User: The target is AcnR, an HTH-type transcriptional repressor from Budvicia aquatica: MSQGKGTQGRRRELIVLSALHCFTRHGFHQTSMRHIATEAKVSLGNLYNYFTGKGEIIKEIAGLESQEQSVLISTLEQQQPLAAIQKFAAIYLEQLSQPDRIKLTVEIIAECTRDPEIALIFADNQRTITSALTTTITRGIQSGDIRQDIQSEILAELIIDGIEGFAMRKSLFSDTSTTGHGLIQLLLTLLKNTEK

The starting minibinder is: MSKKEKKERKEKIEELREAITIFLLALFLFLNNGGNDDDEEIAKLYKEAKKKAKELYDKYKDDIDSEDIASLLNAIKALMEVYKD

Predicted starting complex, target first:
């Protein structure tokens, strides 16, 4: 009986999750392979049996982002386009608003400038989310729930820009009452068909 | 359409997209802060962003040469209608 995801598969996943925790808390540049080994509770030698360096680990983390995208994409496939978009926006904003997530994102972007393979993975993830959102908006236009006087691709880009822009600028706000809920309501207002 | 006309349309689209994004975020910040002038910097940002978007709308509304431009102008109009002064 073979355990295809047996002890080695679990060990690899633990290392990647431990690295993600280190990168989230301390930044990619500040994290050493020794820090990751300590967090994962494995020897440094054992860690090197799985990964030659942080670069290979960040490629694995880029792949894990695809799982978060699956949740976003499945949300957008719901029957009711406006409700689906509302849930999508809430989930995406929450993902981006996690402590130090913007810091980690900046670190990953910097590595993308050095490694085209990493850049392609993250670019593909962005295109996939934007395309899924465009498809859902198109369904809403066809059903009459979403305004037809703005192209679905442009509405999708405005929604993405609004969510990402808010998340990137959140650290500039001194007002602790600032939340993403108001932004989501503004985006829904932009989408709604105002012609009766 | 000439190469020069295509470049001019691209620049127009980018100008409109940038103004819309700034206006969207400035409007959100303004409304999140109570929709008033108490925070002078937020109020100034909102008023400048709205003024710029309206200037571009007025500049291009009578010379619409693509569906992209029409969509962007309609987005400006929609944002102006979310909150009336």
């Amino acid at each position: 009986m073979s355990q295809g995801k047996g002890t080695q598969g679990r060990r690899r996943e633990l290392i990647v999750l431990s690295a993600l925790h280190c990168f989230t808390r301390h930044g990619f540049h500040q994290t050493s392979m020794r820090h990751i080994a300590t967090e994962a509770k494995v020897s440094l030698g054992n860690l090197y049996n799985y990964f030659t360096g942080k670069g290979e680990i960040i490629k694995e983390i880029a792949g894990l982002e695809s799982q978060e995208q699956s949740v976003l994409i499945s949300t957008l496939e719901q029957q009711q386009p406006l409700a689906a978009i509302q849930k999508f926006a809430a989930i995406y904003l929450e993902q981006l608003s996690q402590p130090d997530r913007i810091k980690l994102t900046v670190e990953i972007i910097a590595e993308c400038t050095r490694d085209p393979e990493i850049a392609l993975i993250f670019a593909d993830n962005q295109r996939t989310i934007t395309s899924a959102l465009t498809t859902t908006i198109t369904r809403g236009i066809q059903s009459g729930d979403i305004r037809q006087d703005i192209q679905s691709e442009i509405l999708a880009e405005l929604i993405i820009d609004g969510i990402e822009g808010f998340a990137m600028r959140k650290s500039l706000f001194s007002d602790t009452s600032t939340t993403g809920h108001g932004l989501i309501q503004l985006l829904l207002t932009l989408l709604k068909n105002t012609e009766k | 359409m000439s190469k020069k006309e295509k470049k001019e349309r691209k620049e127009k689209i980018e100008e409109l997209r940038e103004a819309i994004t700034i206006f969207l975020l400035a409007l959100f910040l303004f409304l999140n802060n109570g929709g008033n002038d108490d925070d002078e910097e937020i109020a100034k940002l909102y008023k400048e962003a709205k003024k710029k978007a309206k200037e571009l709308y007025d500049k291009y509304k009578d010379d619409i040469d693509s569906e992209d431009i029409a969509s962007l102008l309609n987005a400006i109009k929609a944002l102006m209608e979310v909150y009336k002064d």

How does it sit?

Model: The structures and binding outcomes here are all predicted, not measured. On binder helix 1, R17 pairs with target E157, while L24, L25 and F28 cover a largely nonpolar surface including target G165, F166, L183 and L186. On helix 3, S71 and N74 hydrogen-bond to the target backbone at Q151 and D149. Every residue we mention numbered above 100 is the target's.

User: Would V82W help or hurt the interaction?

Model: Hurt, by prediction. V82 on helix 3 rests against target L186, whereas the tryptophan candidate has no reliable docking arrangement. The large ring may not fit there.

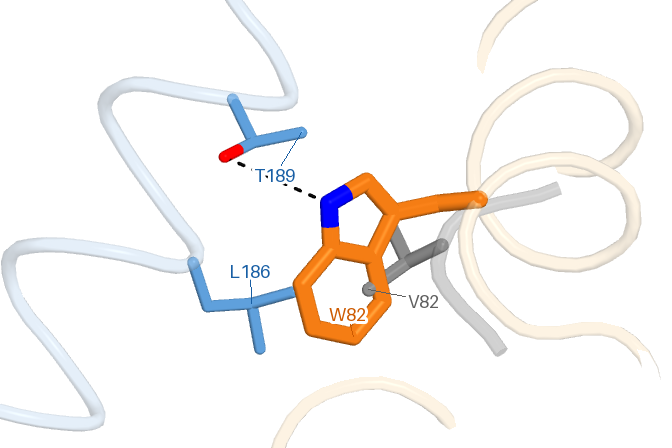
V82W near target L186 and T189, with the old side chain gray, the new one orange and target residues blue. Here and below, any dashes link polar atoms that lie close in one sampled model; only those that persist from model to model count as bonds in the text.

User: Is binding lost with A75T?

Model: Yes, predicted binding declines. A75 on helix 3 only grazes target I150 and L158, and with threonine the placement becomes uncertain. A hydroxyl probably suits these greasy neighbors poorly.

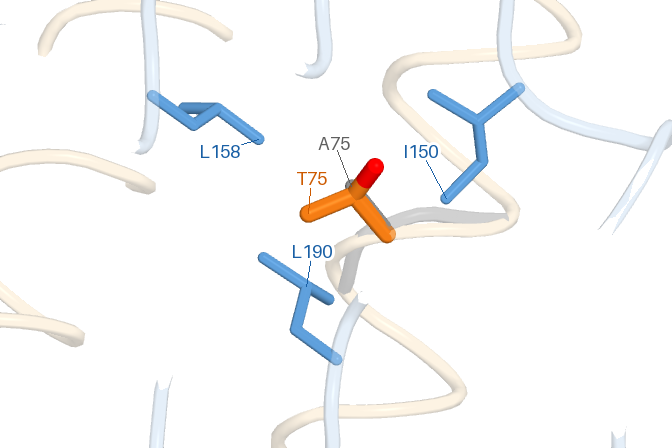
A75T, overlaid on the incumbent's pose, near target I150, L158 and L190.

User: Is the A75V candidate a stronger binder?

Model: Yes, far stronger in the model, and it becomes the incumbent. Valine sits firmly against target I150 and L158. Binder L25 also gains G162, S71 gains I154 and D68's backbone hydrogen-bonds to Q151, though I20 loses L158. Valine resembles threonine with a methyl replacing the hydroxyl, so nonpolar filling is the likely benefit.

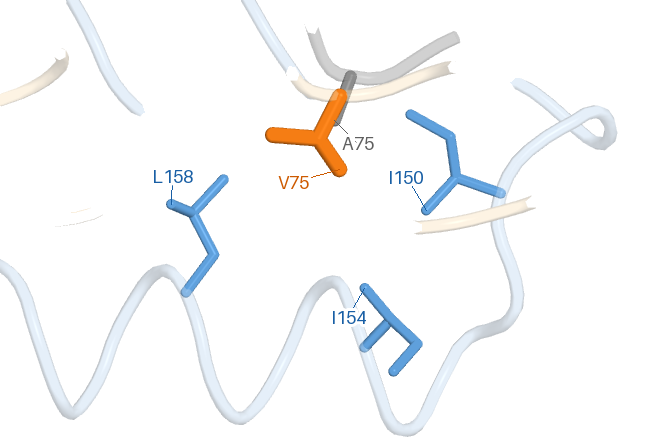
A75V beside target I150, I154 and L158.

User: How would you classify the effect of S71F on binding?

Model: A large predicted decrease. S71 nestles among target I150, Q151 and I154, hydrogen-bonding to Q151's backbone. Phenylalanine cannot make that side-chain bond and probably crowds the site; no dependable complex emerges.

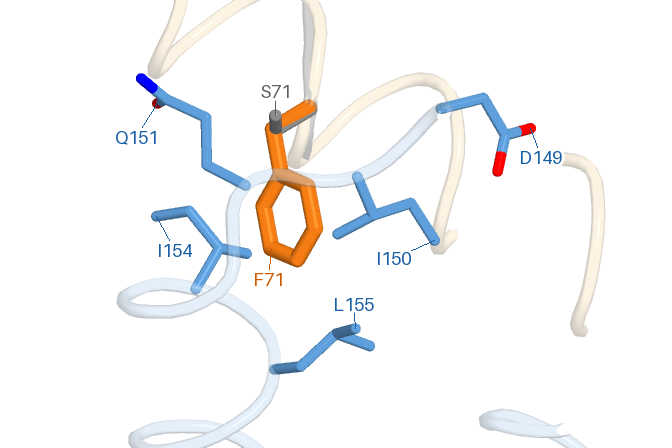
S71F, overlaid on the incumbent's pose, near target I150, Q151 and I154.

User: Would F28V be preferred over the incumbent?

Model: No, the incumbent is expected to bind much better. F28 spans target F166, T178, G182 and L183, but valine reaches only F166 and L183. Binder N74 gains contact with D149, yet R17 and T21 lose D161, and S71 loses I154. The ring's breadth seems to steady the wider interface.

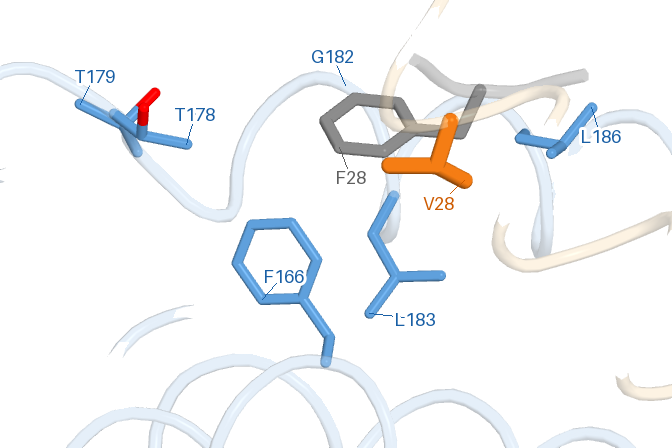
F28V among target F166, T178, G182 and L183.

User: Does R17I help or hurt?

Model: It hurts badly in the prediction. The incumbent's R17 forms salt bridges with target E157 and D161. Isoleucine offers this acidic patch no charge, which may be why the candidate finds no convincing position.

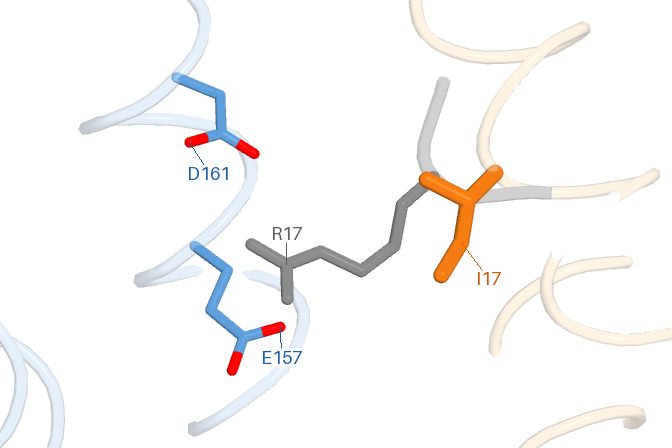
R17I near target E157 and D161.

User: Is binding lost with N32D?

Model: No, predicted binding improves, and N32D joins A75V in the incumbent. Asparagine and aspartate at this helix 1 position both just brush target T178, so the contacts don't explain the gain.

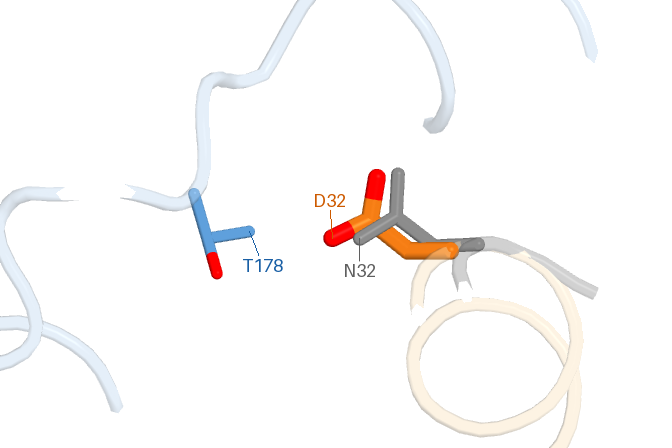
N32D beside target T178.

User: With D32 in place, does S71F make a stronger binder?

Model: No, a much weaker one by prediction. Serine's fit against target I150, Q151 and I154 again gives way to an uncertain placement. D32 evidently doesn't offset the added bulk or missing hydroxyl.

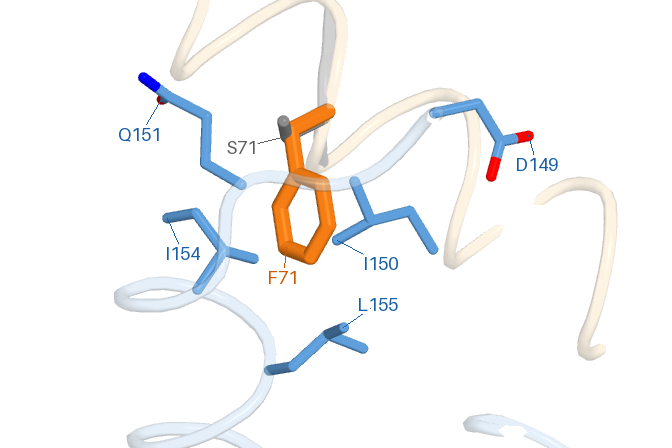
S71F, overlaid on the D32 incumbent's pose, near target I150, Q151 and I154.

User: Is binding increased, decreased or unchanged by L79F?

Model: Sharply decreased, as computed. L79 on helix 3 leans on target L190, while the phenylalanine candidate cannot be placed with confidence. Both are hydrophobic, so the trouble is probably the ring's size or shape.

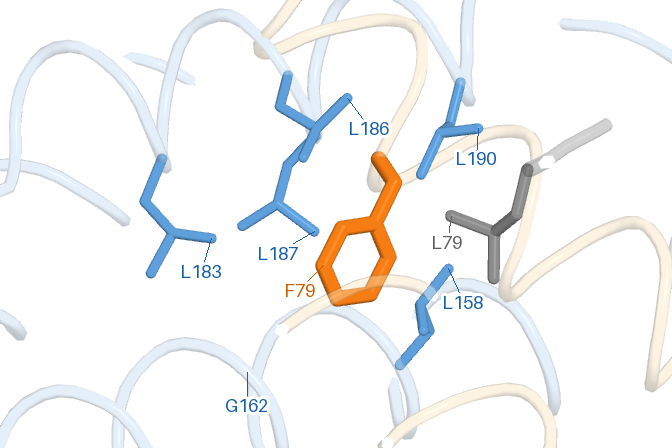
L79F, overlaid on the incumbent's pose, near target L158, L187 and L190.

User: Would L29I be preferred for engaging the target?

Model: No, the model favors the incumbent. L29 on helix 1 lies against target R169, but isoleucine keeps no consistent contact. Branching closer to the backbone may reduce its reach toward the arginine.

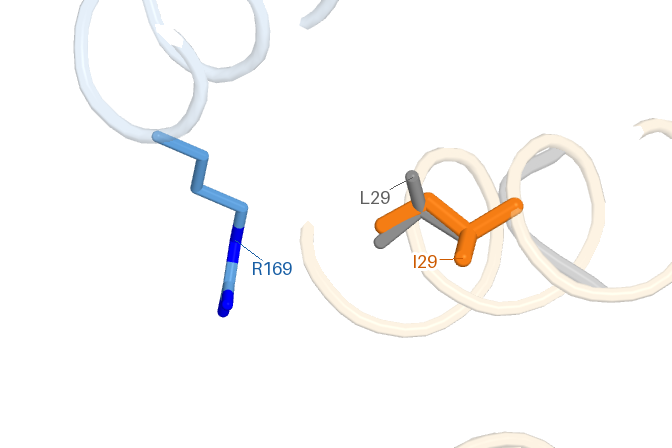
L29I near target R169.

User: Would S71L help or hurt?

Model: The model says it hurts greatly. Leucine removes serine's hydrogen bond to the target Q151 backbone, and the docking becomes unreliable. As with phenylalanine, lost bonding and extra bulk are both plausible causes.

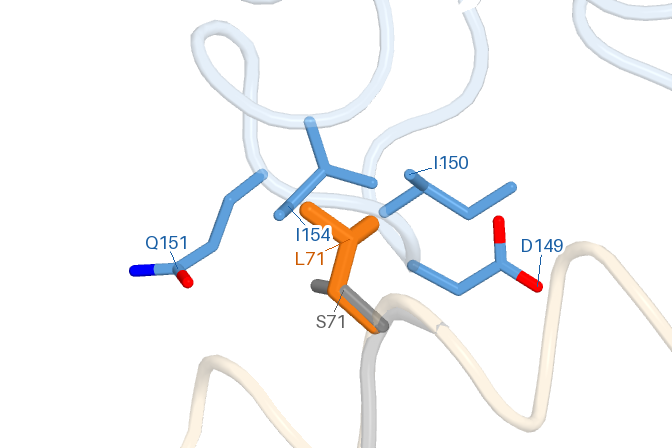
S71L, overlaid on the incumbent's pose, near target I150, Q151 and I154.

User: Does L24V cost any binding?

Model: Yes, predicted binding falls steeply. L24 presses into target L158, L183, L186 and L187, whereas valine merely skims L158, L183 and L186. Binder R17 and T21 also lose D161, and R17 no longer lies against E157. Valine looks too short for this leucine cluster.

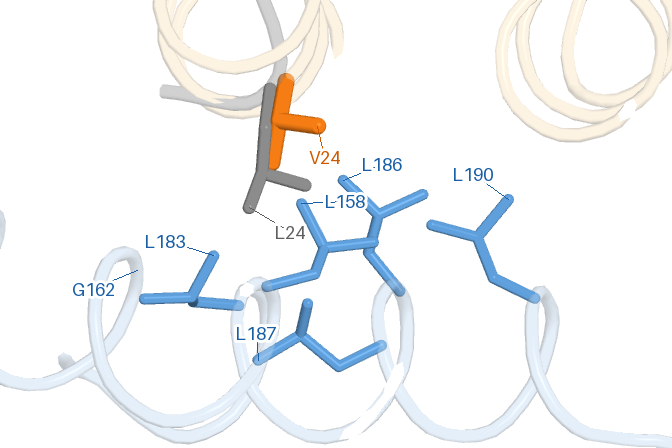
L24V among target L158, L183, L186 and L187.

User: Is A78I a stronger binder?

Model: No, it is modelled as far weaker. On helix 3, isoleucine turns alanine's faint contact with target R147 and L190 into close packing, and binder I20 regains L158. But L24 and L25 lose L183, and T21 loses D161. The added bulk may lever helix 1 out of position.

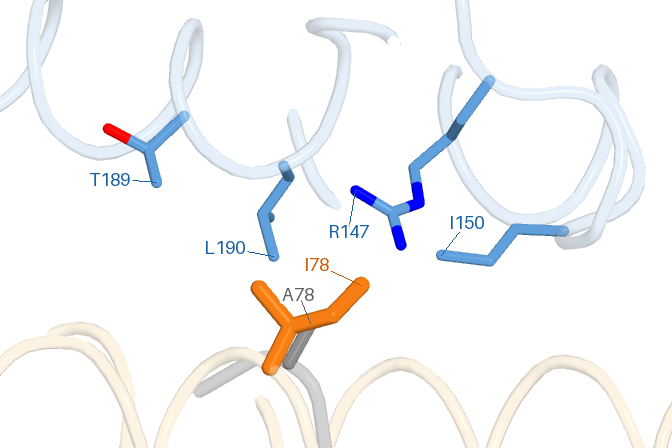
A78I beside target R147 and L190.

User: How would you classify L29E's effect on binding?

Model: A predicted increase, so it is carried forward with A75V and N32D. Where leucine only rests against target R169, glutamate forms a salt bridge. That charge pairing appears to outweigh binder L24 losing contact with L158.

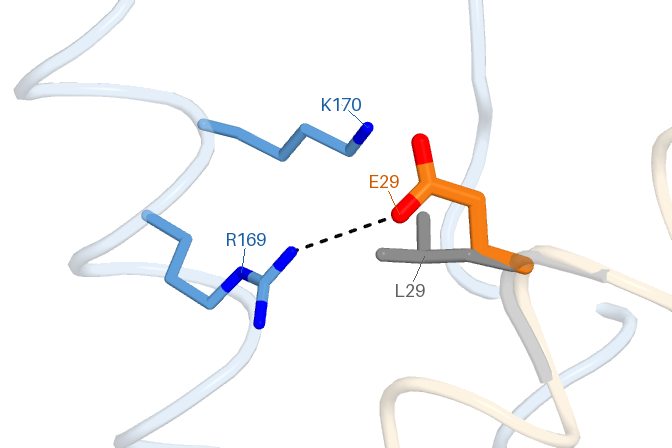
L29E near target R169 and K170.

User: Would N74I be preferred over this incumbent?

Model: No, the incumbent is far ahead in predicted binding. N74 touches target I150 and hydrogen-bonds to the backbone of D149. Isoleucine has no polar group to offer that loop, a likely reason its complex is poorly defined.

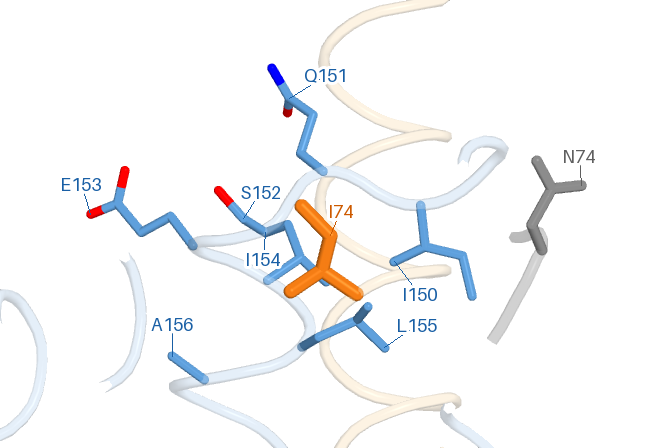
N74I, overlaid on the incumbent's pose, near target I150, Q151 and I154.

User: Does L25V help or hurt?

Model: It is expected to hurt a great deal. L25 fits against target G162, G165, F166 and L183, and valine trades them all for R169, although binder L24 regains L158 and V82 gains L190. Glycines leave a hollow on a helix surface, which leucine seems better able to fill.

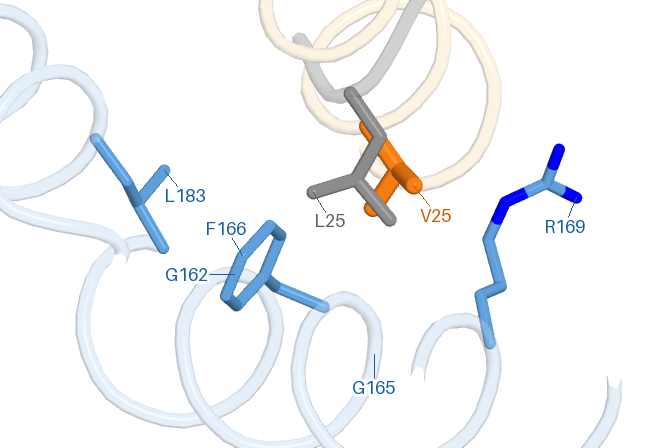
L25V near target G162, G165, F166, R169 and L183.

User: Is binding lost with L79Y?

Model: Yes, predicted binding drops heavily. Leucine's contact with target L190 gives way to no trustworthy arrangement. Phenylalanine fares similarly, which points to the ring more than the hydroxyl.

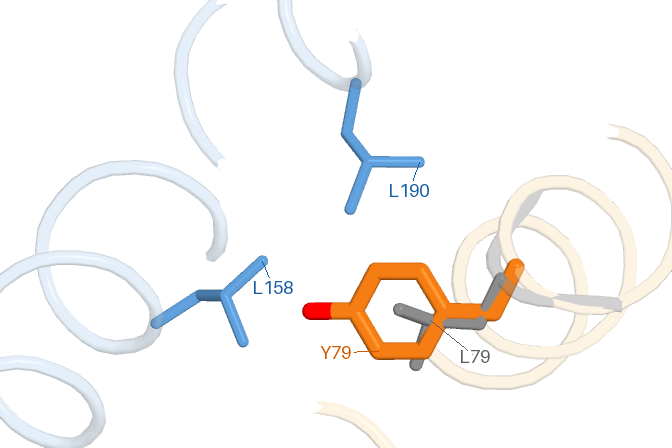
L79Y near target L158 and L190.

User: Is V75I a stronger binder?

Model: No, it is predicted to bind about as well, so valine stays. Isoleucine keeps the contacts with target I150 and L158, while binder S71 loses its packing against Q151. The extra carbon seems tolerated without adding anything.

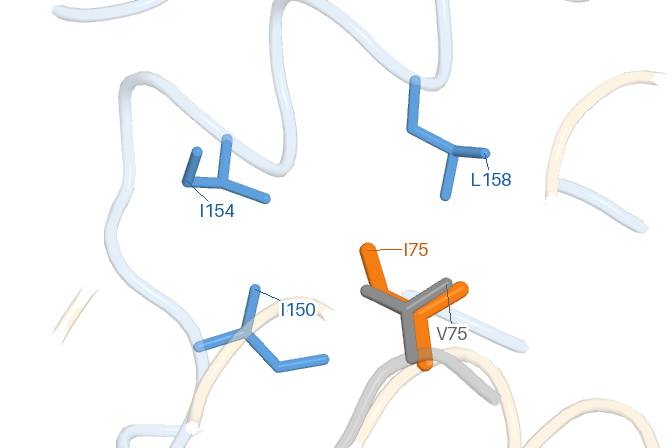
V75I beside target I150, I154 and L158.

User: Which design is best overall, and what does this target want?

Model: A75V+N32D+L29E, which has a confidently modelled interface and far better predicted binding than the start: MSKKEKKERKEKIEELREAITIFLLALFEFLDNGGNDDDEEIAKLYKEAKKKAKELYDKYKDDIDSEDIASLLNVIKALMEVYKD

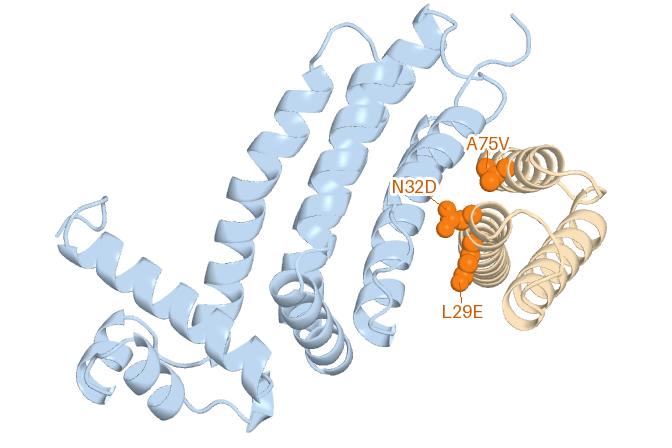
The final complex, with the target pale blue, the binder pale orange and side chains that differ from the start as orange spheres.

The predictions favor a hydrophobic center with closely matched side chains. On binder helix 1, that means leucine at 24 and 25 and phenylalanine at 28, covering the target from G162 to F166 and G182 to L187. On helix 3, it means valine or isoleucine at 75 against target I150 and L158, leucine at 79 against L190, and valine at 82 against L186.

Around that center, they favor polar partners: arginine at 17 for target E157 and D161, glutamate at 29 for R169, and serine at 71 and asparagine at 74 for the backbone of Q151 and D149. Aspartate is preferred to asparagine at 32, for unclear reasons.

They disfavor shrinking 24, 25 or 28 to valine, placing hydrophobic residues at 17, 71 or 74, threonine at 75, isoleucine at 29 or 78, and aromatic rings at 79 or 82.